The target was a rhodanese domain-containing protein from Diptera, the true flies, and the sequence used may be only one domain of it.

Target sequence: MVTENIHIPVIRENSINAGSNDVIDLTKFVTYEEIKELPSYPAKMLIDVREPKELEETGRIPTSINIPLKQVAEKLSLDFSSDNFKTLFQREKPTVDTEIIFYCKIGARSQSATDLCYKLGYKNVKNYKGSWMEWAEKEGLKK

Starting binder, a nanobody: EVQLVESGGGVVQPGGSLRLSCVASRITISTLIIAWYRQTPGNQRDWLATITDNGMTSYADSVKGRFTVSRDNAKNTVYLQMNSLRPEDTALYYCRDLITRYWGQGTLVTVSS

The two are predicted to dock like this:
Amino acid sequence: MVTENIHIPVIRENSINAGSNDVIDLTKFVTYEEIKELPSYPAKMLIDVREPKELEETGRIPTSINIPLKQVAEKLSLDFSSDNFKTLFQREKPTVDTEIIFYCKIGARSQSATDLCYKLGYKNVKNYKGSWMEWAEKEGLKK
Amino acid sequence: EVQLVESGGGVVQPGGSLRLSCVASRITISTLIIAWYRQTPGNQRDWLATITDNGMTSYADSVKGRFTVSRDNAKNTVYLQMNSLRPEDTALYYCRDLITRYWGQGTLVTVSS
């Protein structure tokens, strides 16, 4: 079967662009409400790019796996072994079409991860800009 | 076509140092994400270190504190500085661009007493 899978990278978003500091479409932001619904969408992948000590101190957002920012390029490289990925993270390695959402503490490291992940060939990458600080506030958790 | 060429391998005694080079042609190295790997006979290539296009570095636990990756944009080169070398560091060393997925040809490092 031949499928047409055209992901045209756009310098500017094809939809409404408010002239903000937004970068390319691939850095679209995700809302708290979308993150809250992730348990219903097992095909989406939420990645916490904080250091493990931060997760030990605060917890993490449900469904997330932890890939510290410095490891993102290596762990999400298209050549990184799918078997090793499953062993490390207990999740199937994402494909280039998987919706991947990054978060960190305040949204800055996750923006860097979003940019890196796009450069690695992933086509559907988003930043939860509110990140842990917003999640913790709305969930009544330790920040 | 983009090419990466490793050099700087050789024979060194335990505790010694070597600096490997990864020189890029036909592309500016600061636009790449360069990773170093090593391979012993009969084994898969092991990741050692990465330097991203914006200069962020990371290291495998087995080499952290002993190896340092750096970039010299004027020479279009990424370096791997290897200190406190051990016999188990004996391997063929490769650089690879994680964006374009080009490999170098490898440079041999032998650490023997």

The site comprised target residues L69, K70, A73, E74, S112, L116, K119 and L120 in helices, and S77, L78 and D79 in a loop, mixing hydrophobic surface with charges of both signs. The nanobody, numbered sequentially along its chain, met it with all three CDR loops and framework residue W47. All structures and binding outcomes here were predicted by computer, and none was measured.

## Step 1: L98P and R101K

In the binder's CDR3, L98 lay against target A73 and S77, while R101 touched L78 and formed a salt bridge with D79. Predicted affinity following L98P and R101K turned out far lower than that of the starting design. No reliable binding pose emerged. Proline restricts the backbone and lysine lacks arginine's broad charged tip, so either could have contributed.

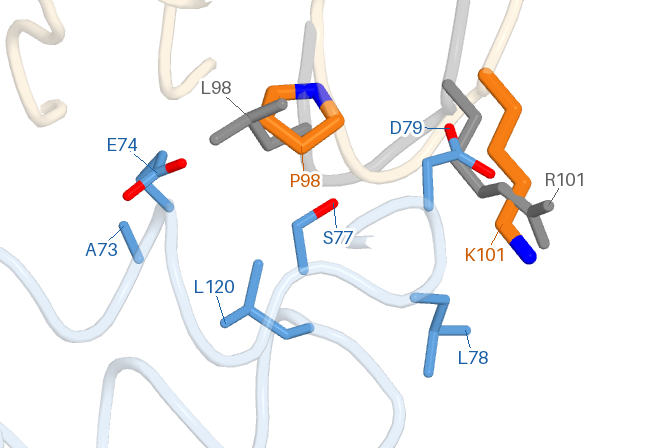
L98P and R101K overlaid on the earlier pose near target A73, S77, L78 and D79, with old side chains gray, new ones orange and target residues blue. Throughout, dashed lines are the polar contacts of just the one model drawn; the text counts only contacts that most of the models share.

## Step 2: M56I

Binder M56, in CDR2, rested on target L69 and K70. Once M56I was introduced, the modelled interaction persisted essentially unaltered, and the change was not kept. Isoleucine met the same residues, suggesting that either hydrophobic side chain could cover the leucine and the lysine's hydrocarbon stem.

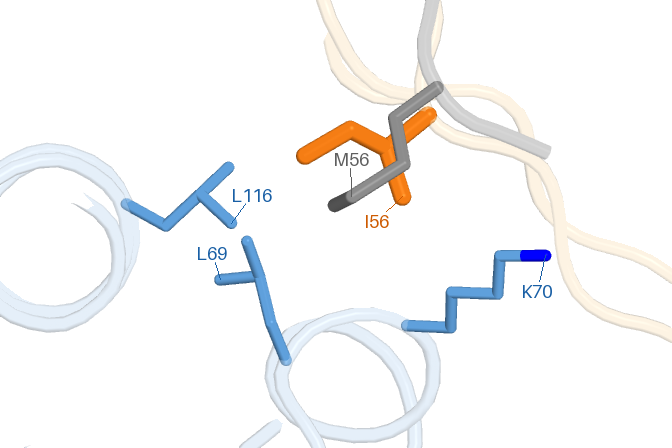
M56I beside target L69, K70 and L116.

## Step 3: R96V

Binder R96, in CDR3, made its own salt bridge with target D79. Following R96V, the complex showed about the same predicted binding, so the starting design stayed. Valine made no lasting target contact. The bridge seemed dispensable here, perhaps because binder R101 was still available to pair with D79.

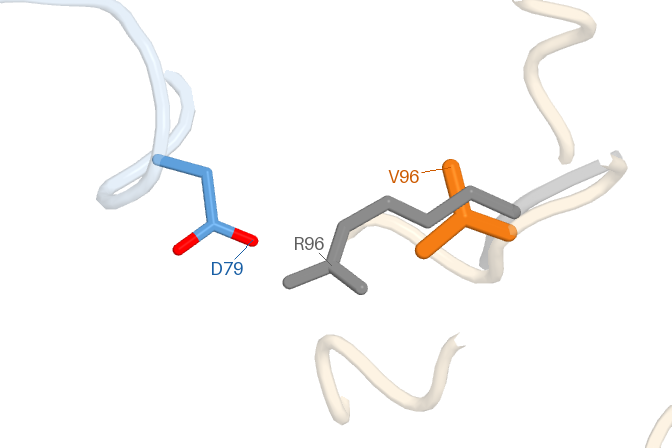
R96V near target D79.

## Step 4: S58R and L98I

Binder S58, in CDR2, sat against target K70 and hydrogen-bonded to its backbone, and L98 contacted A73 and S77. Carrying S58R and L98I, the binder was predicted to be much weaker than the best design so far. Its placement became uncertain. Arginine may have crowded or repelled K70, and isoleucine's branch near the backbone may have fitted poorly, but the two effects were not separated.

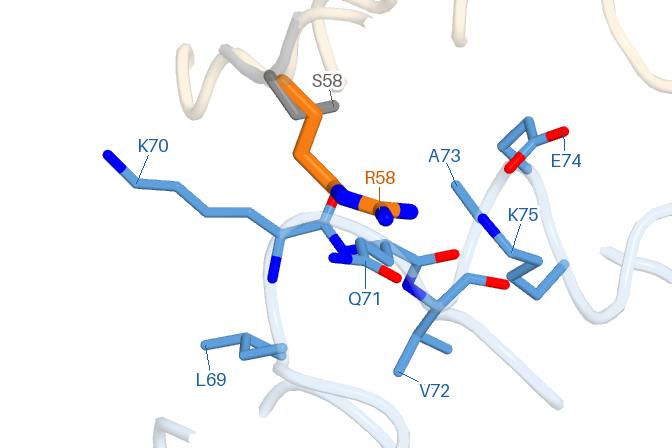
S58R overlaid on the earlier pose, near target K70, A73 and E74.

## Step 5: R101S

Binder R101 reached both L78 and D79 on the target loop. The takeaway for R101S was that computed binding deteriorated. Serine only grazed D79, and binder I99 also lost its contact with target K119. The long, charged side chain probably helped hold CDR3 in place in this design.

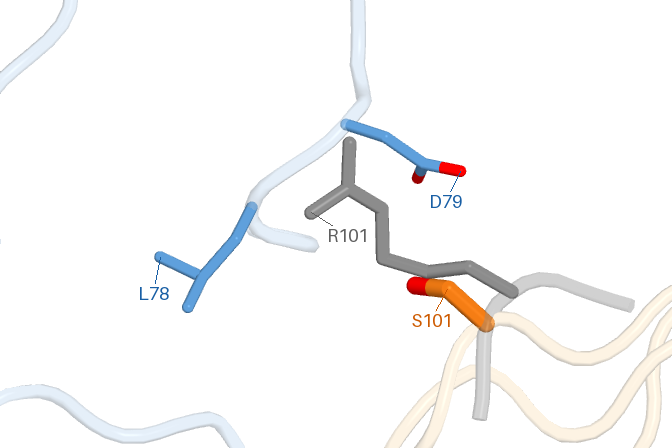
R101S beside target L78 and D79.

## Step 6: N54S, T57L and S58G

In the binder's CDR2, N54 had no consistent target contact, T57 brushed target K70, and S58 hydrogen-bonded to the K70 backbone. With N54S, T57L and S58G, the predicted verdict was improved binding, and this became the best design so far.

S54 stayed clear of the target, while L57 and G58 touched K70 only lightly. The contacts did not explain the gain, since the hydrogen bond had gone and nothing replaced it. The loop may have settled differently, but no single change could be credited.

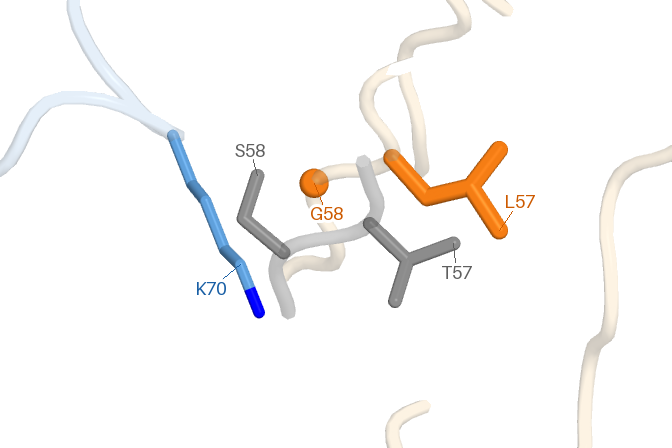
S58G and T57L beside target K70.

## Step 7: I33F and I99P

Binder I33, in CDR1, lay against target L116, and I99, in CDR3, now only skimmed K119. Computed affinity following I33F and I99P turned out far lower. The model could not place the binder with confidence. The aromatic ring may have been too large beside L116, or proline may have distorted CDR3.

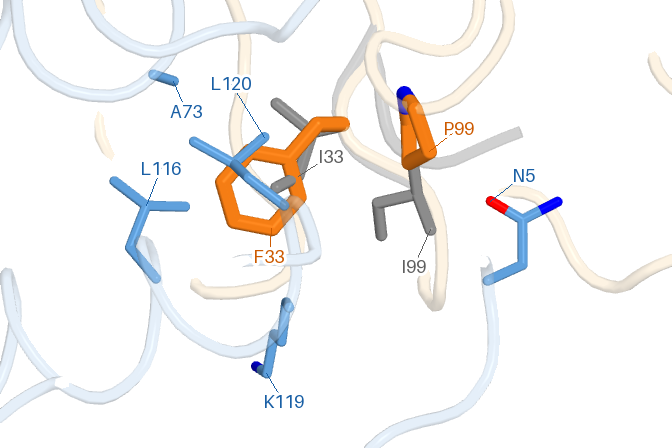
I99P and I33F overlaid on the earlier pose, near target L116, K119 and L120.

## Step 8: L57V and L98G

Binder L57 made a glancing contact with target K70, and L98 covered A73 and S77. Once L57V and L98G were introduced, the predicted interaction weakened sharply. No dependable pose remained. Glycine removed the side chain covering A73, and with proline and isoleucine having also accompanied large losses, leucine's particular shape seemed to matter. Each replacement, however, came with a second change.

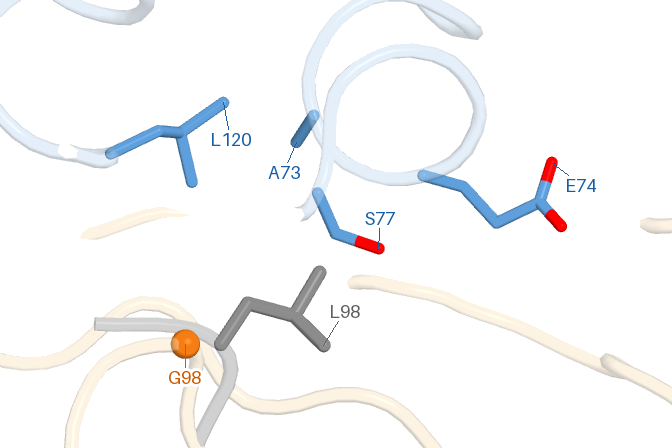
L98G overlaid on the earlier pose, near target A73, E74 and S77.

## Step 9: R101K

Binder R101 lay along target L78 and D79 and paired with the latter's charge. Following R101K, made alone this time, the complex showed impaired binding in the prediction. Lysine kept the L78 contact but lost the salt bridge, and the binder shifted. Positive charge alone was apparently not enough to reproduce arginine's reach and hydrogen-bonding geometry.

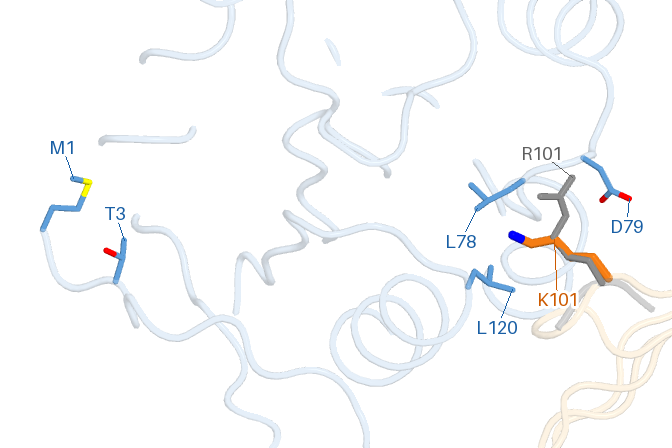
R101K near target L78, D79 and L120.

## Step 10: I99F

Binder I99 had only a light contact with target K119. Carrying I99F, the binder was expected to be far weaker than the best design so far. There was no trustworthy pose to inspect. This single change showed that a light contact need not mean spare room: the rigid ring probably crowded the interface or reshaped CDR3.

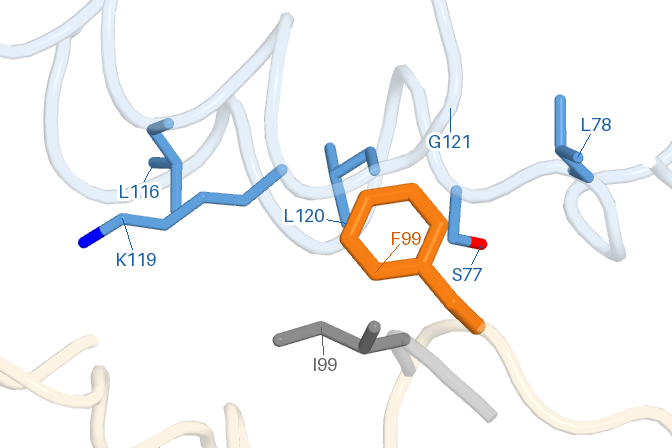
I99F overlaid on the earlier pose, near target L78, K119 and L120.

## Step 11: I33L, T52L and L57R

Binder I33 and CDR2 residue T52 both pressed against target L116, while L57 brushed K70. For I33L, T52L and L57R together, the takeaway was that predicted binding deteriorated greatly. The binder had no well-defined placement. Two branched side chains around L116 had been reshaped and a positive charge added near K70, and any of these could have been responsible.

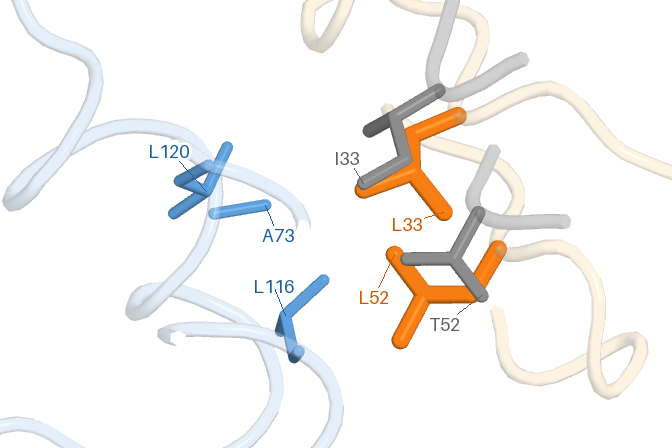
I33L and T52L near target A73, L116 and L120.

## Step 12: L57T, I99V and R101G

Binder L57 and I99 lightly touched target K70 and K119 respectively, and R101 held L78 and D79. The computed verdict on L57T, I99V and R101G was roughly steady binding, and the changes were not kept.

The pose shifted, with T57 grazing K70, V99 grazing K119 and L120, and G101 just reaching D79. Given steps 5 and 9, losing arginine without a clear cost was surprising. The new pose or the accompanying changes may have compensated, though these faint contacts did not show how.

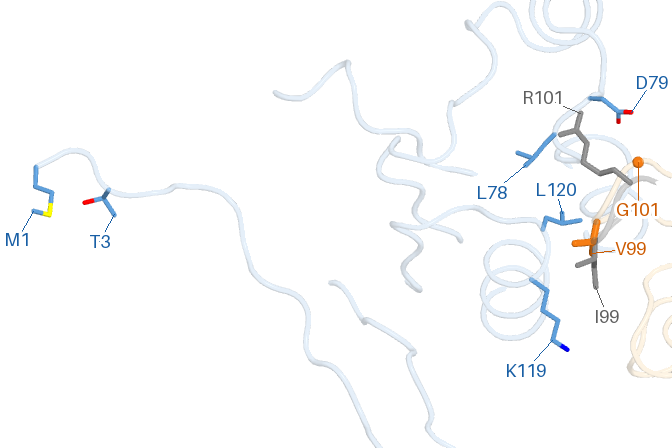
R101G and I99V near target L78, D79, K119 and L120.

## Step 13: M56I

Binder M56 still rested on target L69 and K70, now flanked by the changes from step 6. Predicted affinity following M56I turned out far higher, making this the best design so far.

Isoleucine touched the same residues as methionine, so the contacts alone gave no explanation. Because the identical change was neutral in step 2, its benefit evidently depended on the altered CDR2. The stiffer, branched side chain may have fitted better or steadied a loop that now contained G58.

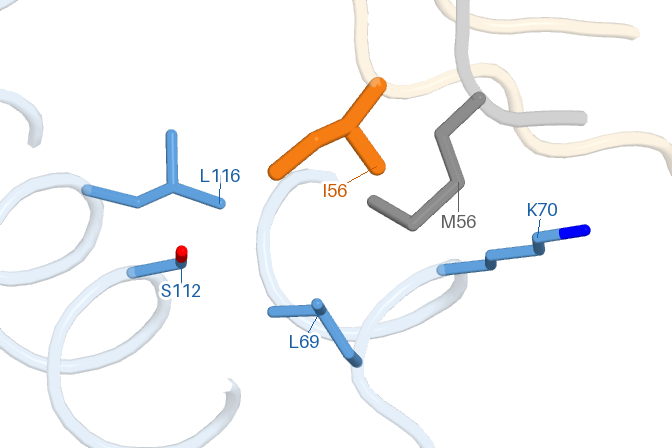
M56I beside target L69, K70, S112 and L116.

## Step 14: T52L and R101G

Binder T52 contacted target L116, and R101 engaged L78 and D79. Once T52L and R101G were introduced, the modelled interaction weakened drastically. No credible pose was found. R101G had been tolerated in step 12, whereas T52L had now appeared in two large losses. That pointed toward leucine being too bulky beside L116, although it was never tried alone.

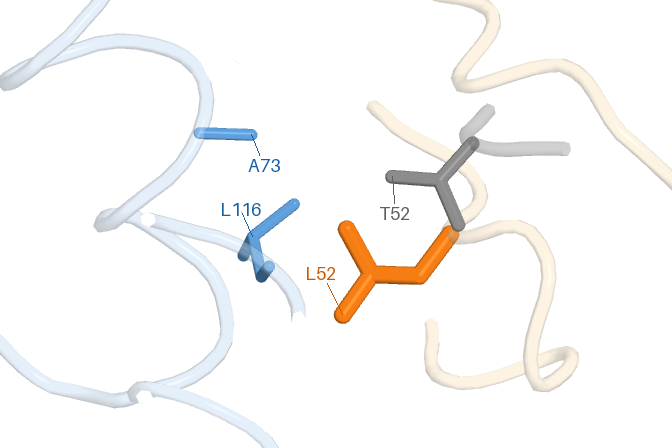
T52L near target A73 and L116.

## Step 15: I27M and R96K

Binder I27, in CDR1, had no persistent target contact, and R96 formed a salt bridge with target D79. Following I27M and R96K, the complex showed improved predicted binding, and both changes were carried forward. M27 remained off the interface and K96 kept the bridge. Lysine may have fitted more easily beside R101, or methionine may have acted through CDR1's shape, but the contacts favored neither explanation.

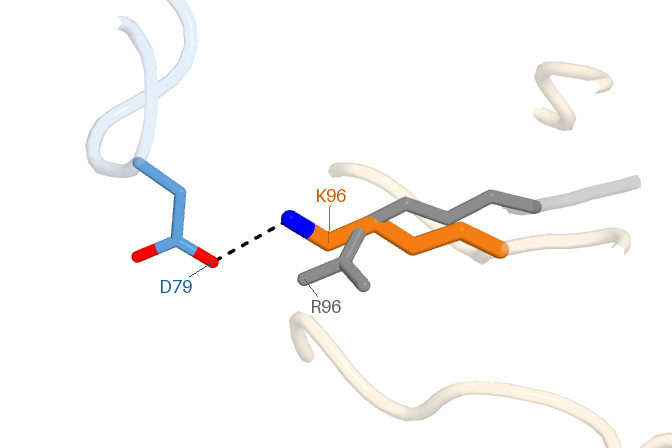
R96K beside target D79.

## Step 16: M27I, I56F and K96R

Binder M27 lay away from the target, I56 sat on target L69 and K70, and K96 paired with D79. Carrying M27I, I56F and K96R, the binder was predicted to be much weaker than the best design so far. Its pose could no longer be assigned with confidence. Two changes simply undid step 15, leaving I56F as the only difference from the step 13 design. The ring was therefore the likely cause, probably too bulky where methionine and isoleucine had fitted.

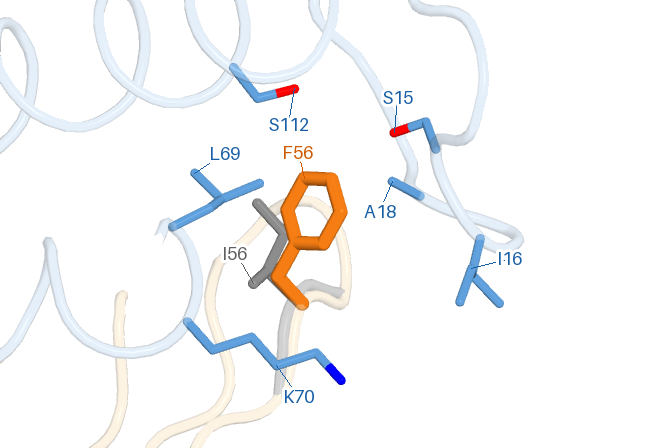
I56F overlaid on the earlier pose, near target L69, K70 and S112.

## What the target wanted

The best design overall came from step 15 and carried I27M, N54S, M56I, T57L, S58G and R96K. It was predicted to bind far better than the start, with a confidently modelled interface.

Final sequence: EVQLVESGGGVVQPGGSLRLSCVASRMTISTLIIAWYRQTPGNQRDWLATITDSGILGYADSVKGRFTVSRDNAKNTVYLQMNSLRPEDTALYYCKDLITRYWGQGTLVTVSS

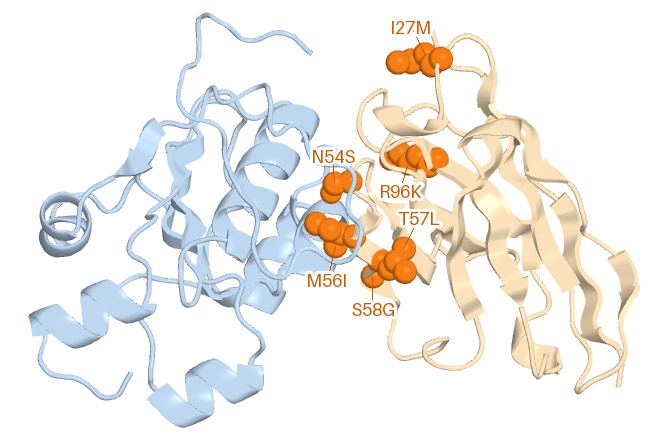
The final complex, with the target pale blue, the binder pale orange and side chains that differ from the start as orange spheres.

The predictions favored compact, mostly aliphatic side chains against the target's helices: binder I33 and T52 on L116, I56 on L69 and K70, L98 on A73 and S77, and I99 on K119. Isoleucine at 56 gave the clearest gain, but only alongside S54, L57 and G58. Support for keeping I33, T52 and L98 came solely from combined changes.

At the target loop, the predictions favored arginine at binder position 101, spanning L78 and D79, although one shifted pose managed without it. Position 96 was more forgiving, with lysine pairing with D79 in the best design. Binder D53, salt-bridged to target K119, and W47, against E74, persisted but were never varied.

The predictions argued most directly against phenylalanine at binder positions 56 and 99, and against serine or lysine at 101. Replacing I33, T52 or L98, putting proline into CDR3 and placing arginine near target K70 all accompanied large predicted losses, though none was isolated.